# Designing a minibinder against SecB

The target was the protein-export chaperone SecB from Bacillus.

Target sequence: MDETKYNDFIKKINLEKIELNSLMCNKNTSFNRSRELDIALEHDIKSIQKDGVELRVQIGFEVVAGESVGNEESIEDFQDESLLFRINFTLDLIYALKVDEEIDFLLGLDKEIKHFADNNVPVNAWPYAREMISSTTTRMGLPPLVIPPFIIGKF

Starting binder sequence: HKHGPRWKRYFEEVEGPQGIIAFSFVVPADYTDDEVEEVEREVREALRNMSPGETVDEVIARVYRRLLN

Predicted starting complex, target first:
């Protein structure tokens, strides 16, 4: 990854829009909730698409709540009957270059774009994800789950 | 495999300006009891004094930002 190219890319790209692509959730109404639960969250980049001056990055989030969920290597391995809830959603982050000039700018930047997707896109998505998680847990009849800011979190 | 953040979630109540507020907060899973108590204290105090028009989410998020030094 070329740091000069990367810094130039960052200066020219703007987040235009975040769209919800998919949302699935499940609540276990038979779960005996204690006052203390474990929360695990994971996120991953699902796809990166370039189209002229537009960059579309899809990121997935998964959140589980239950007892002893912190010991698993991946939250995909948890059985739903052992959880209070599971929330899965994907977001499309749509970036545009703020240039009127060159539609080929994104060509040749694959390493820089991958680095951006891995390191910046989650930060850009985090406020939307936080709202999604809070509102979804509220709709489940639970106090809202408010997750911490991305910057210092456990990543 | 990817690993993400792991938290403990606590469920509490506090008397705010408009009555009882049921809330929850999270801390990193490796926080000590003293660290958990500090976060709870800060969230509880902020909710006691929340302004009209604020939501529980906004207040808790603000406390989290303050505790990141």
């Amino acid at each position: 990854m070329d740091e000069t190219k990367y810094n130039d890319f960052i200066k020219k790209i703007n987040l235009e829009k975040i769209e919800l692509n998919s949302l699935m959730c499940n609540k276990n109404t038979s779960f005996n909730r204690s006052r203390e639960l474990d929360i695990a969250l994971e996120h991953d980049i699902k796809s990166i698409q370039k189209d002229g001056v537009e960059l579309r990055v899809q990121i997935g989030f998964e959140v589980v709540a239950g007892e002893s969920v912190g010991n698993e290597e991946s939250i995909e391995d948890f059985q739903d009957e052992s959880l209070l809830f599971r929330i899965n959603f994907t977001l499309d982050l749509i970036y545009a270059l703020k240039v009127d000039e060159e539609i080929d700018f994104l060509l040749g930047l694959d390493k820089e774009i991958k680095h951006f997707a891995d390191n910046n896109v989650p930060v850009n998505a985090w406020p939307y994800a936080r709202e999604m998680i809070s509102s979804t847990t509220t709709r489940m009849g639970l106090p809202p789950l408010v997750i911490p800011p991305f910057i210092i979190g456990k990543f | 495999h990817k690993h993400g953040p792991r938290w403990k979630r606590y469920f509490e109540e506090v008397e705010g300006p408009q009555g009882i507020i049921a809330f929850s907060f999270v801390v990193p899973a490796d926080y000590t009891d003293d660290e958990v108590e500090e976060v709870e204290r800060e969230v509880r105090e902020a909710l006691r004094n929340m302004s009209p028009g604020e939501t529980v989410d906004e207040v808790i998020a603000r406390v989290y930002r303050r505790l990141l030094n």

All structures and binding effects described here were predicted by computation, and none was measured.

Mutant 1. The starting binder, the first reference, received R to M at position 6, S to T at 24 and A to R at 61. R6 had formed a salt bridge with target E42, S24 had hydrogen-bonded to the target's P144 backbone, and A61 had grazed target R130 and V146. The model predicted impaired binding. No reliable pose emerged, and the loss could not be traced to one change.

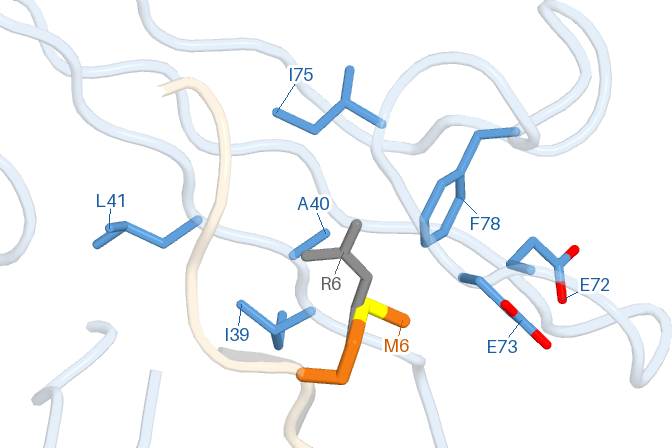
R to M at binder position 6 near target A40 and E72, with the old side chain gray, the new one orange and target residues blue. Dashes in these pictures mark polar contacts in a single prediction; a bond that most other predictions lack is treated as absent in the text.

Mutant 2. The changes were F to R at position 23 and Y to R at 64. Binder F23 had only brushed target P143, whereas Y64, on the second helix, had lain against target V146 through P149. The pair was judged detrimental to predicted binding. The complex could not be placed with confidence, though two new charges plausibly suited this nonpolar stretch poorly.

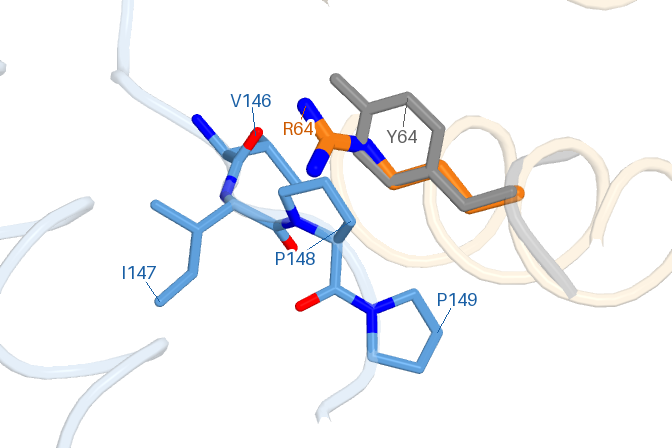
Y to R at binder position 64, overlaid on the reference pose beside target V146 through P149.

Mutant 3. V to A at position 26 trimmed a side chain on the binder's second strand that had rested on target P148. Engagement with the target likely remained steady, and the reference was kept. Alanine still reached P148, suggesting that valine's extra methyl groups added little.

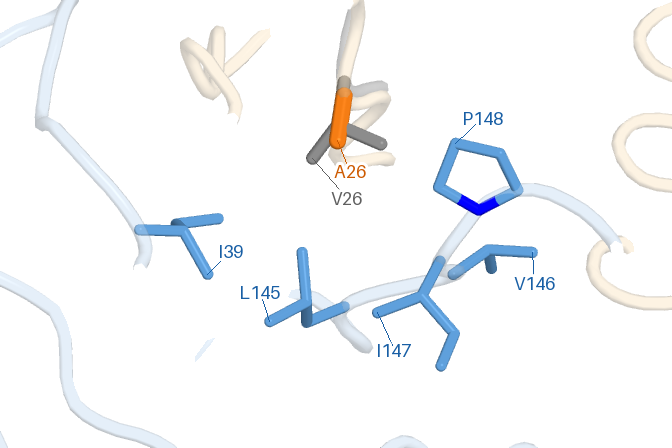
V to A at binder position 26, near target I39 and L145 through P148.

Mutant 4. The binder's first strand took R to W at position 6, F to I at 11 and E to M at 12. R6 and E12 had made salt bridges with target E42 and R35, respectively, and F11 had nestled among target R33, L37 and P143. Predicted affinity decreased. Without a dependable pose, the removal of two charges and the phenyl ring remained only a possible explanation.

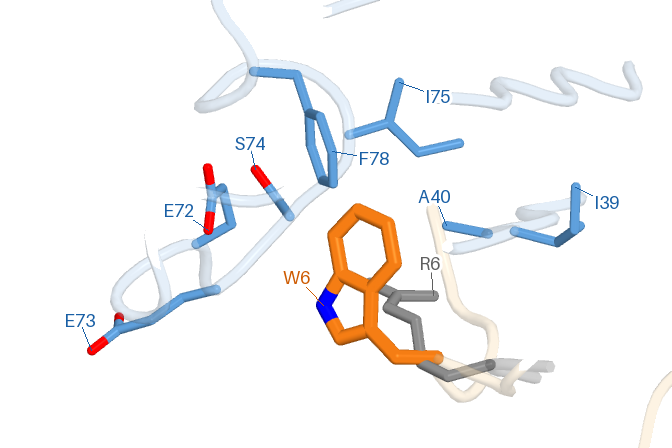
R to W at binder position 6, near target A40, E72 and F78.

Mutant 5. K to R at position 8 was combined with Y to W at 64. Binder K8 had paired with target D38, while Y64 had covered target V146 through P149 and hydrogen-bonded to the V146 backbone. The mutant showed improved binding in the model and became the reference. R8 kept the salt bridge, but W64 made no persistent target contact, so the contacts did not explain the gain.

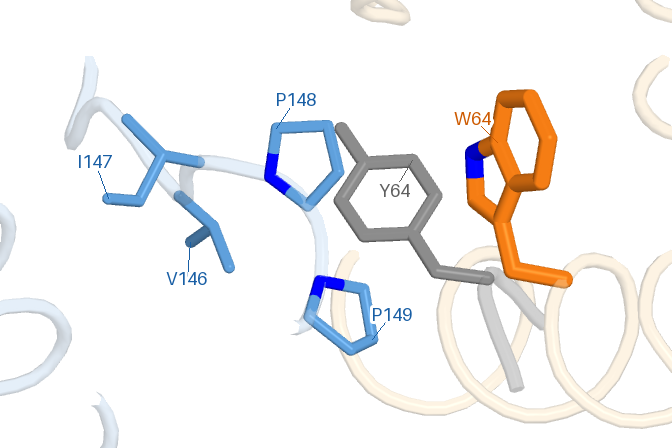
Y to W at binder position 64, with target V146 through P149.

Mutant 6. Next came W to I at position 7, R to M at 9 and L to F at 68. Binder W7 had touched target I39, L41, W126, I147 and P148, R9 had hydrogen-bonded to the target backbone at P143 and P144, and L68 had met target I151. The model returned impaired binding. The pose shifted, I7 kept only I39 of those partners while adding target F155, and M9 lost both bonds. Reduced packing at position 7 may have outweighed the wider contacts of F68.

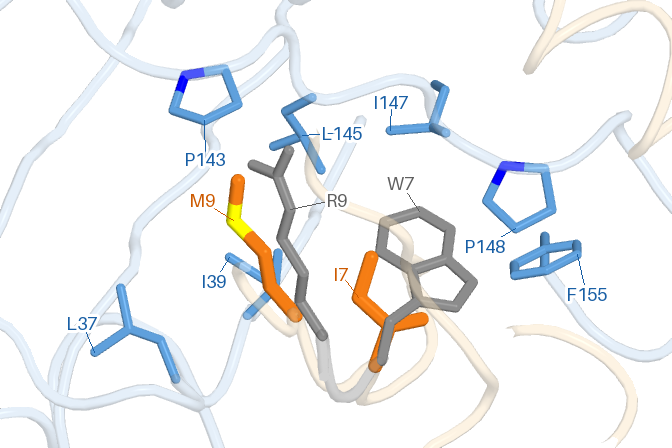
R to M at binder position 9 and W to I at 7, near target L37, I39, L145 and F155.

Mutant 7. R to Y at position 9 and F to W at 11 altered two binder residues that had both leaned on target P143, their backbones paired with target L37 and R35. The computed verdict was strongly detrimental. No trustworthy pose was found, although two bulky rings on the same face of the strand might have crowded the site.

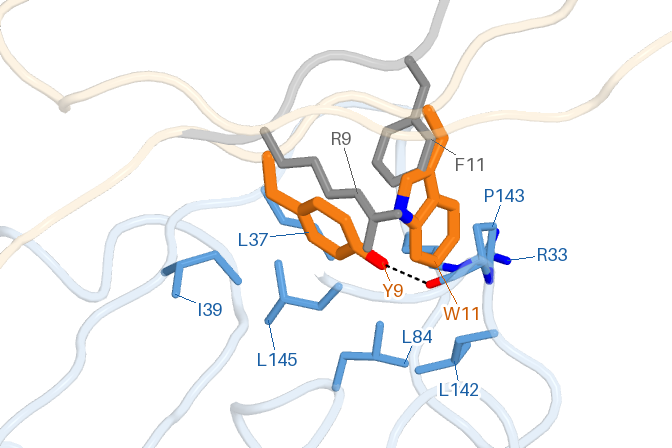
R to Y at binder position 9 and F to W at 11, near target R33, L37 and P143.

Mutant 8. F to Y at position 11 came with Y to E at 31. Binder F11 had sat against target R35 and P143, while the loop residue Y31 had no lasting target contact. Engagement with the target likely faded sharply. The pose was uncertain, leaving open whether the added hydroxyl fitted badly or the loop change disturbed the binder's fold.

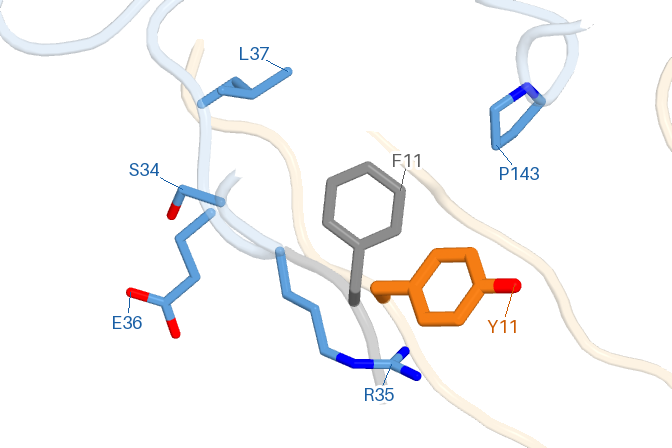
F to Y at binder position 11, near target R35, L37 and P143.

Mutant 9. The sole change was P to Y at position 5, where the binder's proline had touched target L41 and F155. Predicted affinity increased, making this the new reference. In a shifted pose, Y5 kept those partners, reached target W126 and H43, and hydrogen-bonded to the latter. Binder H3 also gained a backbone bond to H43, although R9 lost its bonds to target P143 and P144. The aromatic ring probably filled more of this surface, and removing proline may have helped extend the strand pairing.

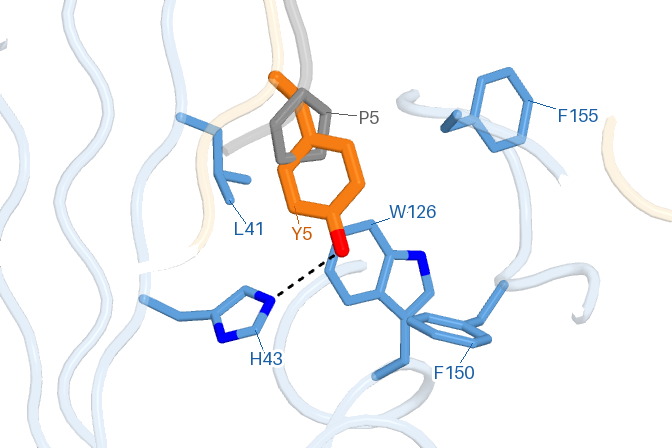
P to Y at binder position 5, near target L41, H43, W126 and F155.

Mutant 10. G to L at position 4 was paired with R to G at 9. Binder G4 had skimmed target L41 and E42, and R9 had rested on target L37 and I39. The mutant showed essentially unchanged predicted binding and was set aside. L4 reached target E42, E73 and S74, while G9 retained only its backbone bond, so a gain and a loss may have cancelled.

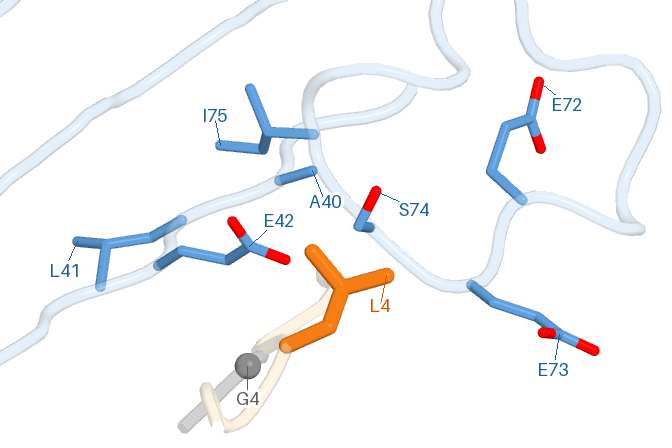
G to L at binder position 4, near target E42, E73 and S74.

Mutant 11. The changes were A to V at position 22 and L to F at 68. Binder A22 had hardly reached target P144, while L68 had contacted target I151, K154 and F155. Modelling indicated impaired binding. V22 remained marginal, and both F68 and binder P28 lacked the earlier contact with F155. The ring perhaps fitted the target's tail less well, but its effect was not isolated.

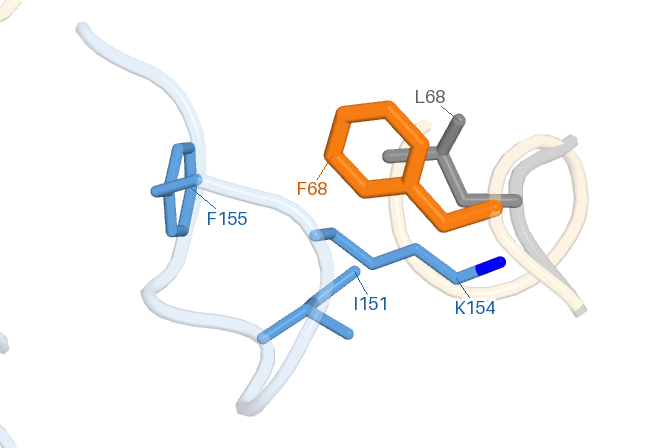
L to F at binder position 68, near target I151, K154 and F155.

Mutant 12. This one carried R to L at position 9, W to Y at 64 and R to D at 65. In the reference, R9 had touched target L37 and I39, W64 target P148 and P149, and R65 target P149. The set was predicted to be strongly beneficial and became the reference. L9 kept the same nonpolar partners, Y64 lay along target V146 through P148, and D65 just reached target R130. Leucine plausibly suited its greasy surroundings, and aspartate may have relieved repulsion from R130, but no single change could be credited.

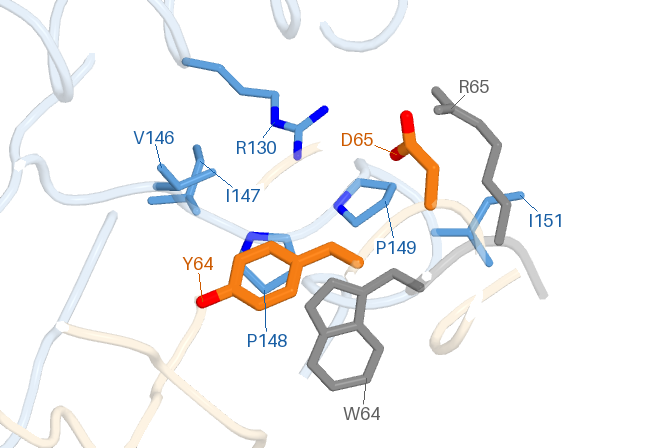
W to Y at binder position 64 and R to D at 65, near target R130 and V146 through P149.

Mutant 13. H to N at position 3 joined R to K at 8 and G to D at 53. Binder H3 had paired with the backbone of target H43, R8 had bridged to target E36 and D38, and G53 had no stable target partner. Engagement likely held steady, so the reference stood. N3 and K8 preserved those interactions, apparently adequate substitutes, and D53 stayed clear of the interface.

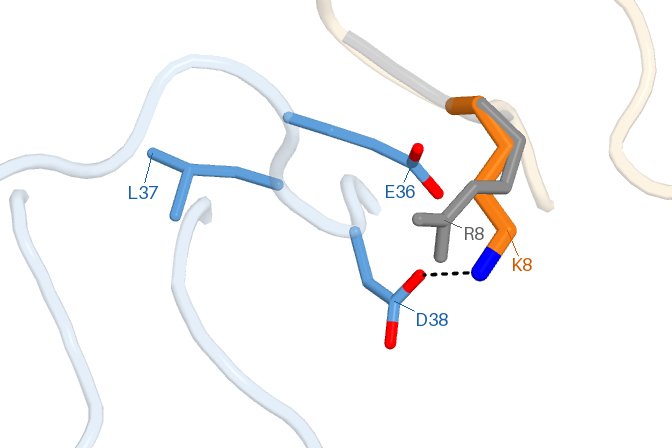
R to K at binder position 8, near target E36, L37 and D38.

Mutant 14. H to N at position 3, opposite target H43, was then tested alone. Computed affinity was maintained, and the change was not adopted. Binder N3 added a hydrogen bond to the H43 backbone without evident benefit, suggesting that main-chain pairing mattered more here than the side chain.

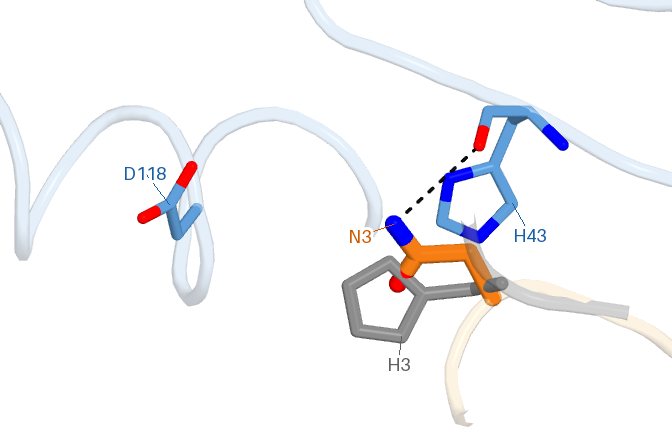
H to N at binder position 3, with target H43 and D118.

Mutant 15. The binder received Y to W at position 10, I to D at 60 and D to W at 65. Y10 had hydrogen-bonded to target E36, I60 had pressed against target V146, and D65 had lain near target R130. The mutant showed greatly reduced predicted binding. W10 lost that hydrogen bond, W65 only grazed target P149, and binder R8 lost its bridge to target D38. D60 placed a charge against nonpolar V146, probably a costly arrangement, though all three changes could have contributed.

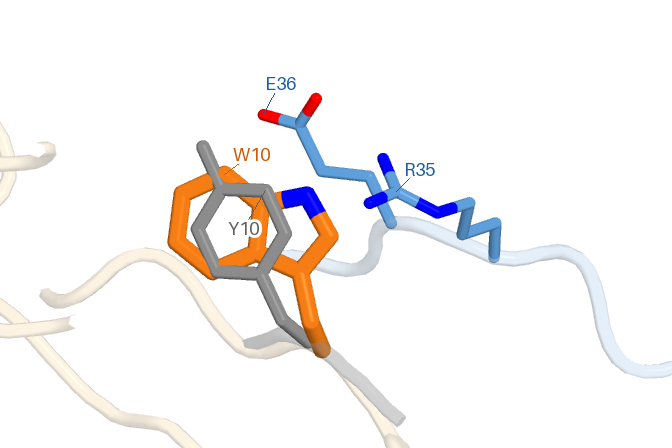
Y to W at binder position 10, near target R35 and E36.

Mutant 16. R to K at position 8 returned with D to A at 57. Binder R8 had paired with target E36 and D38, while D57 had hydrogen-bonded to target S134 and touched P144. The model reported essentially unaltered binding, and the reference was retained. K8 kept both salt bridges and A57 still met P144, so the S134 bond appeared dispensable.

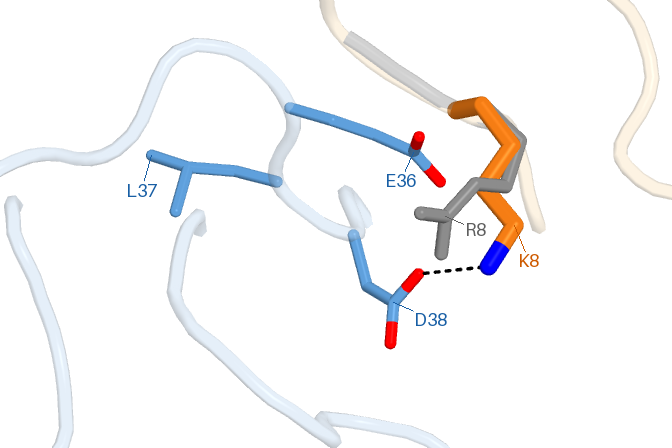
R to K at binder position 8, alongside target E36 through D38.

Mutant 17. The changes were K to D at position 2, W to Y at 7 and G to D at 53. Binder K2 had bridged to target E42 and E76, W7 had contacted target I39, L41, W126, I147 and P148, and G53 had made no consistent contact. The predicted effect was beneficial, and the mutant became the reference. D2 lost the bridges and D53 remained unengaged. Y7 kept I39, L41 and P148 and added target G153, while binder G4 and Y5 gained hydrogen bonds to the backbones of target F155 and F150. The smaller ring may have let the target's tail settle closer, although it was never tested alone.

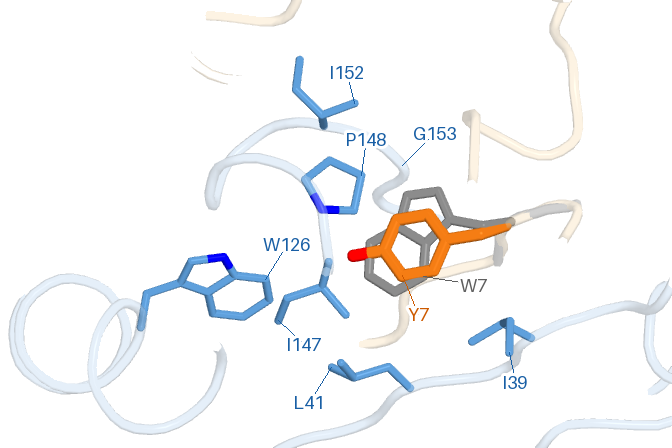
W to Y at binder position 7, near target I39, L41, P148 and G153.

Mutant 17 was the best design overall, with a confidently modelled interface and far better predicted binding than the start. It accumulated the changes of mutants 5, 9, 12 and 17, leaving the binder with D2, Y5, Y7, R8, L9, D53 and D65, and with position 64 restored to tyrosine.

Final binder sequence: HDHGYRYRLYFEEVEGPQGIIAFSFVVPADYTDDEVEEVEREVREALRNMSPDETVDEVIARVYDRLLN

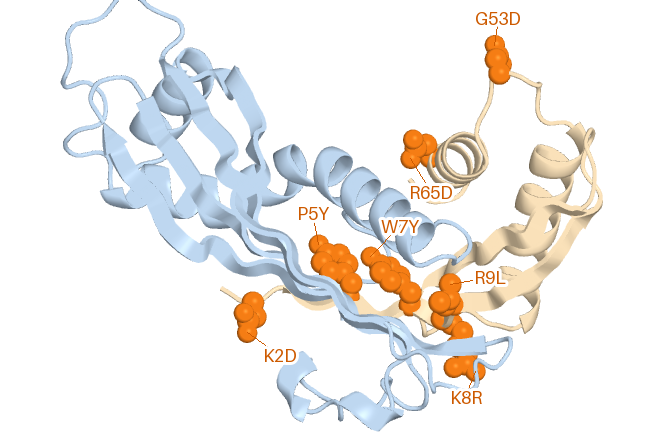
The final complex, with the target pale blue, the binder pale orange and side chains that differ from the start as orange spheres.

The predictions favored a binder whose residues 3 to 11 paired as a strand with target H43 to R35. One face carried the packing: tyrosine at 5 against target L41, H43 and W126, an aromatic ring at 7, leucine at 9 against target L37 and I39, and phenylalanine at 11 by target P143. On the other face, either arginine or lysine at 8 complemented target E36 and D38. The binder's second helix and the following loop covered target V146 through P149 with I60, Y64 and L68, while D65 formed a salt bridge with target R130 in the final model.

The predictions disfavored mutants that replaced binder F11, put isoleucine at 7, introduced charge at 60 or 64, exchanged R6 for a nonpolar residue or placed phenylalanine at 68. Each of these came with other changes, so the warnings applied most firmly to the combinations tried.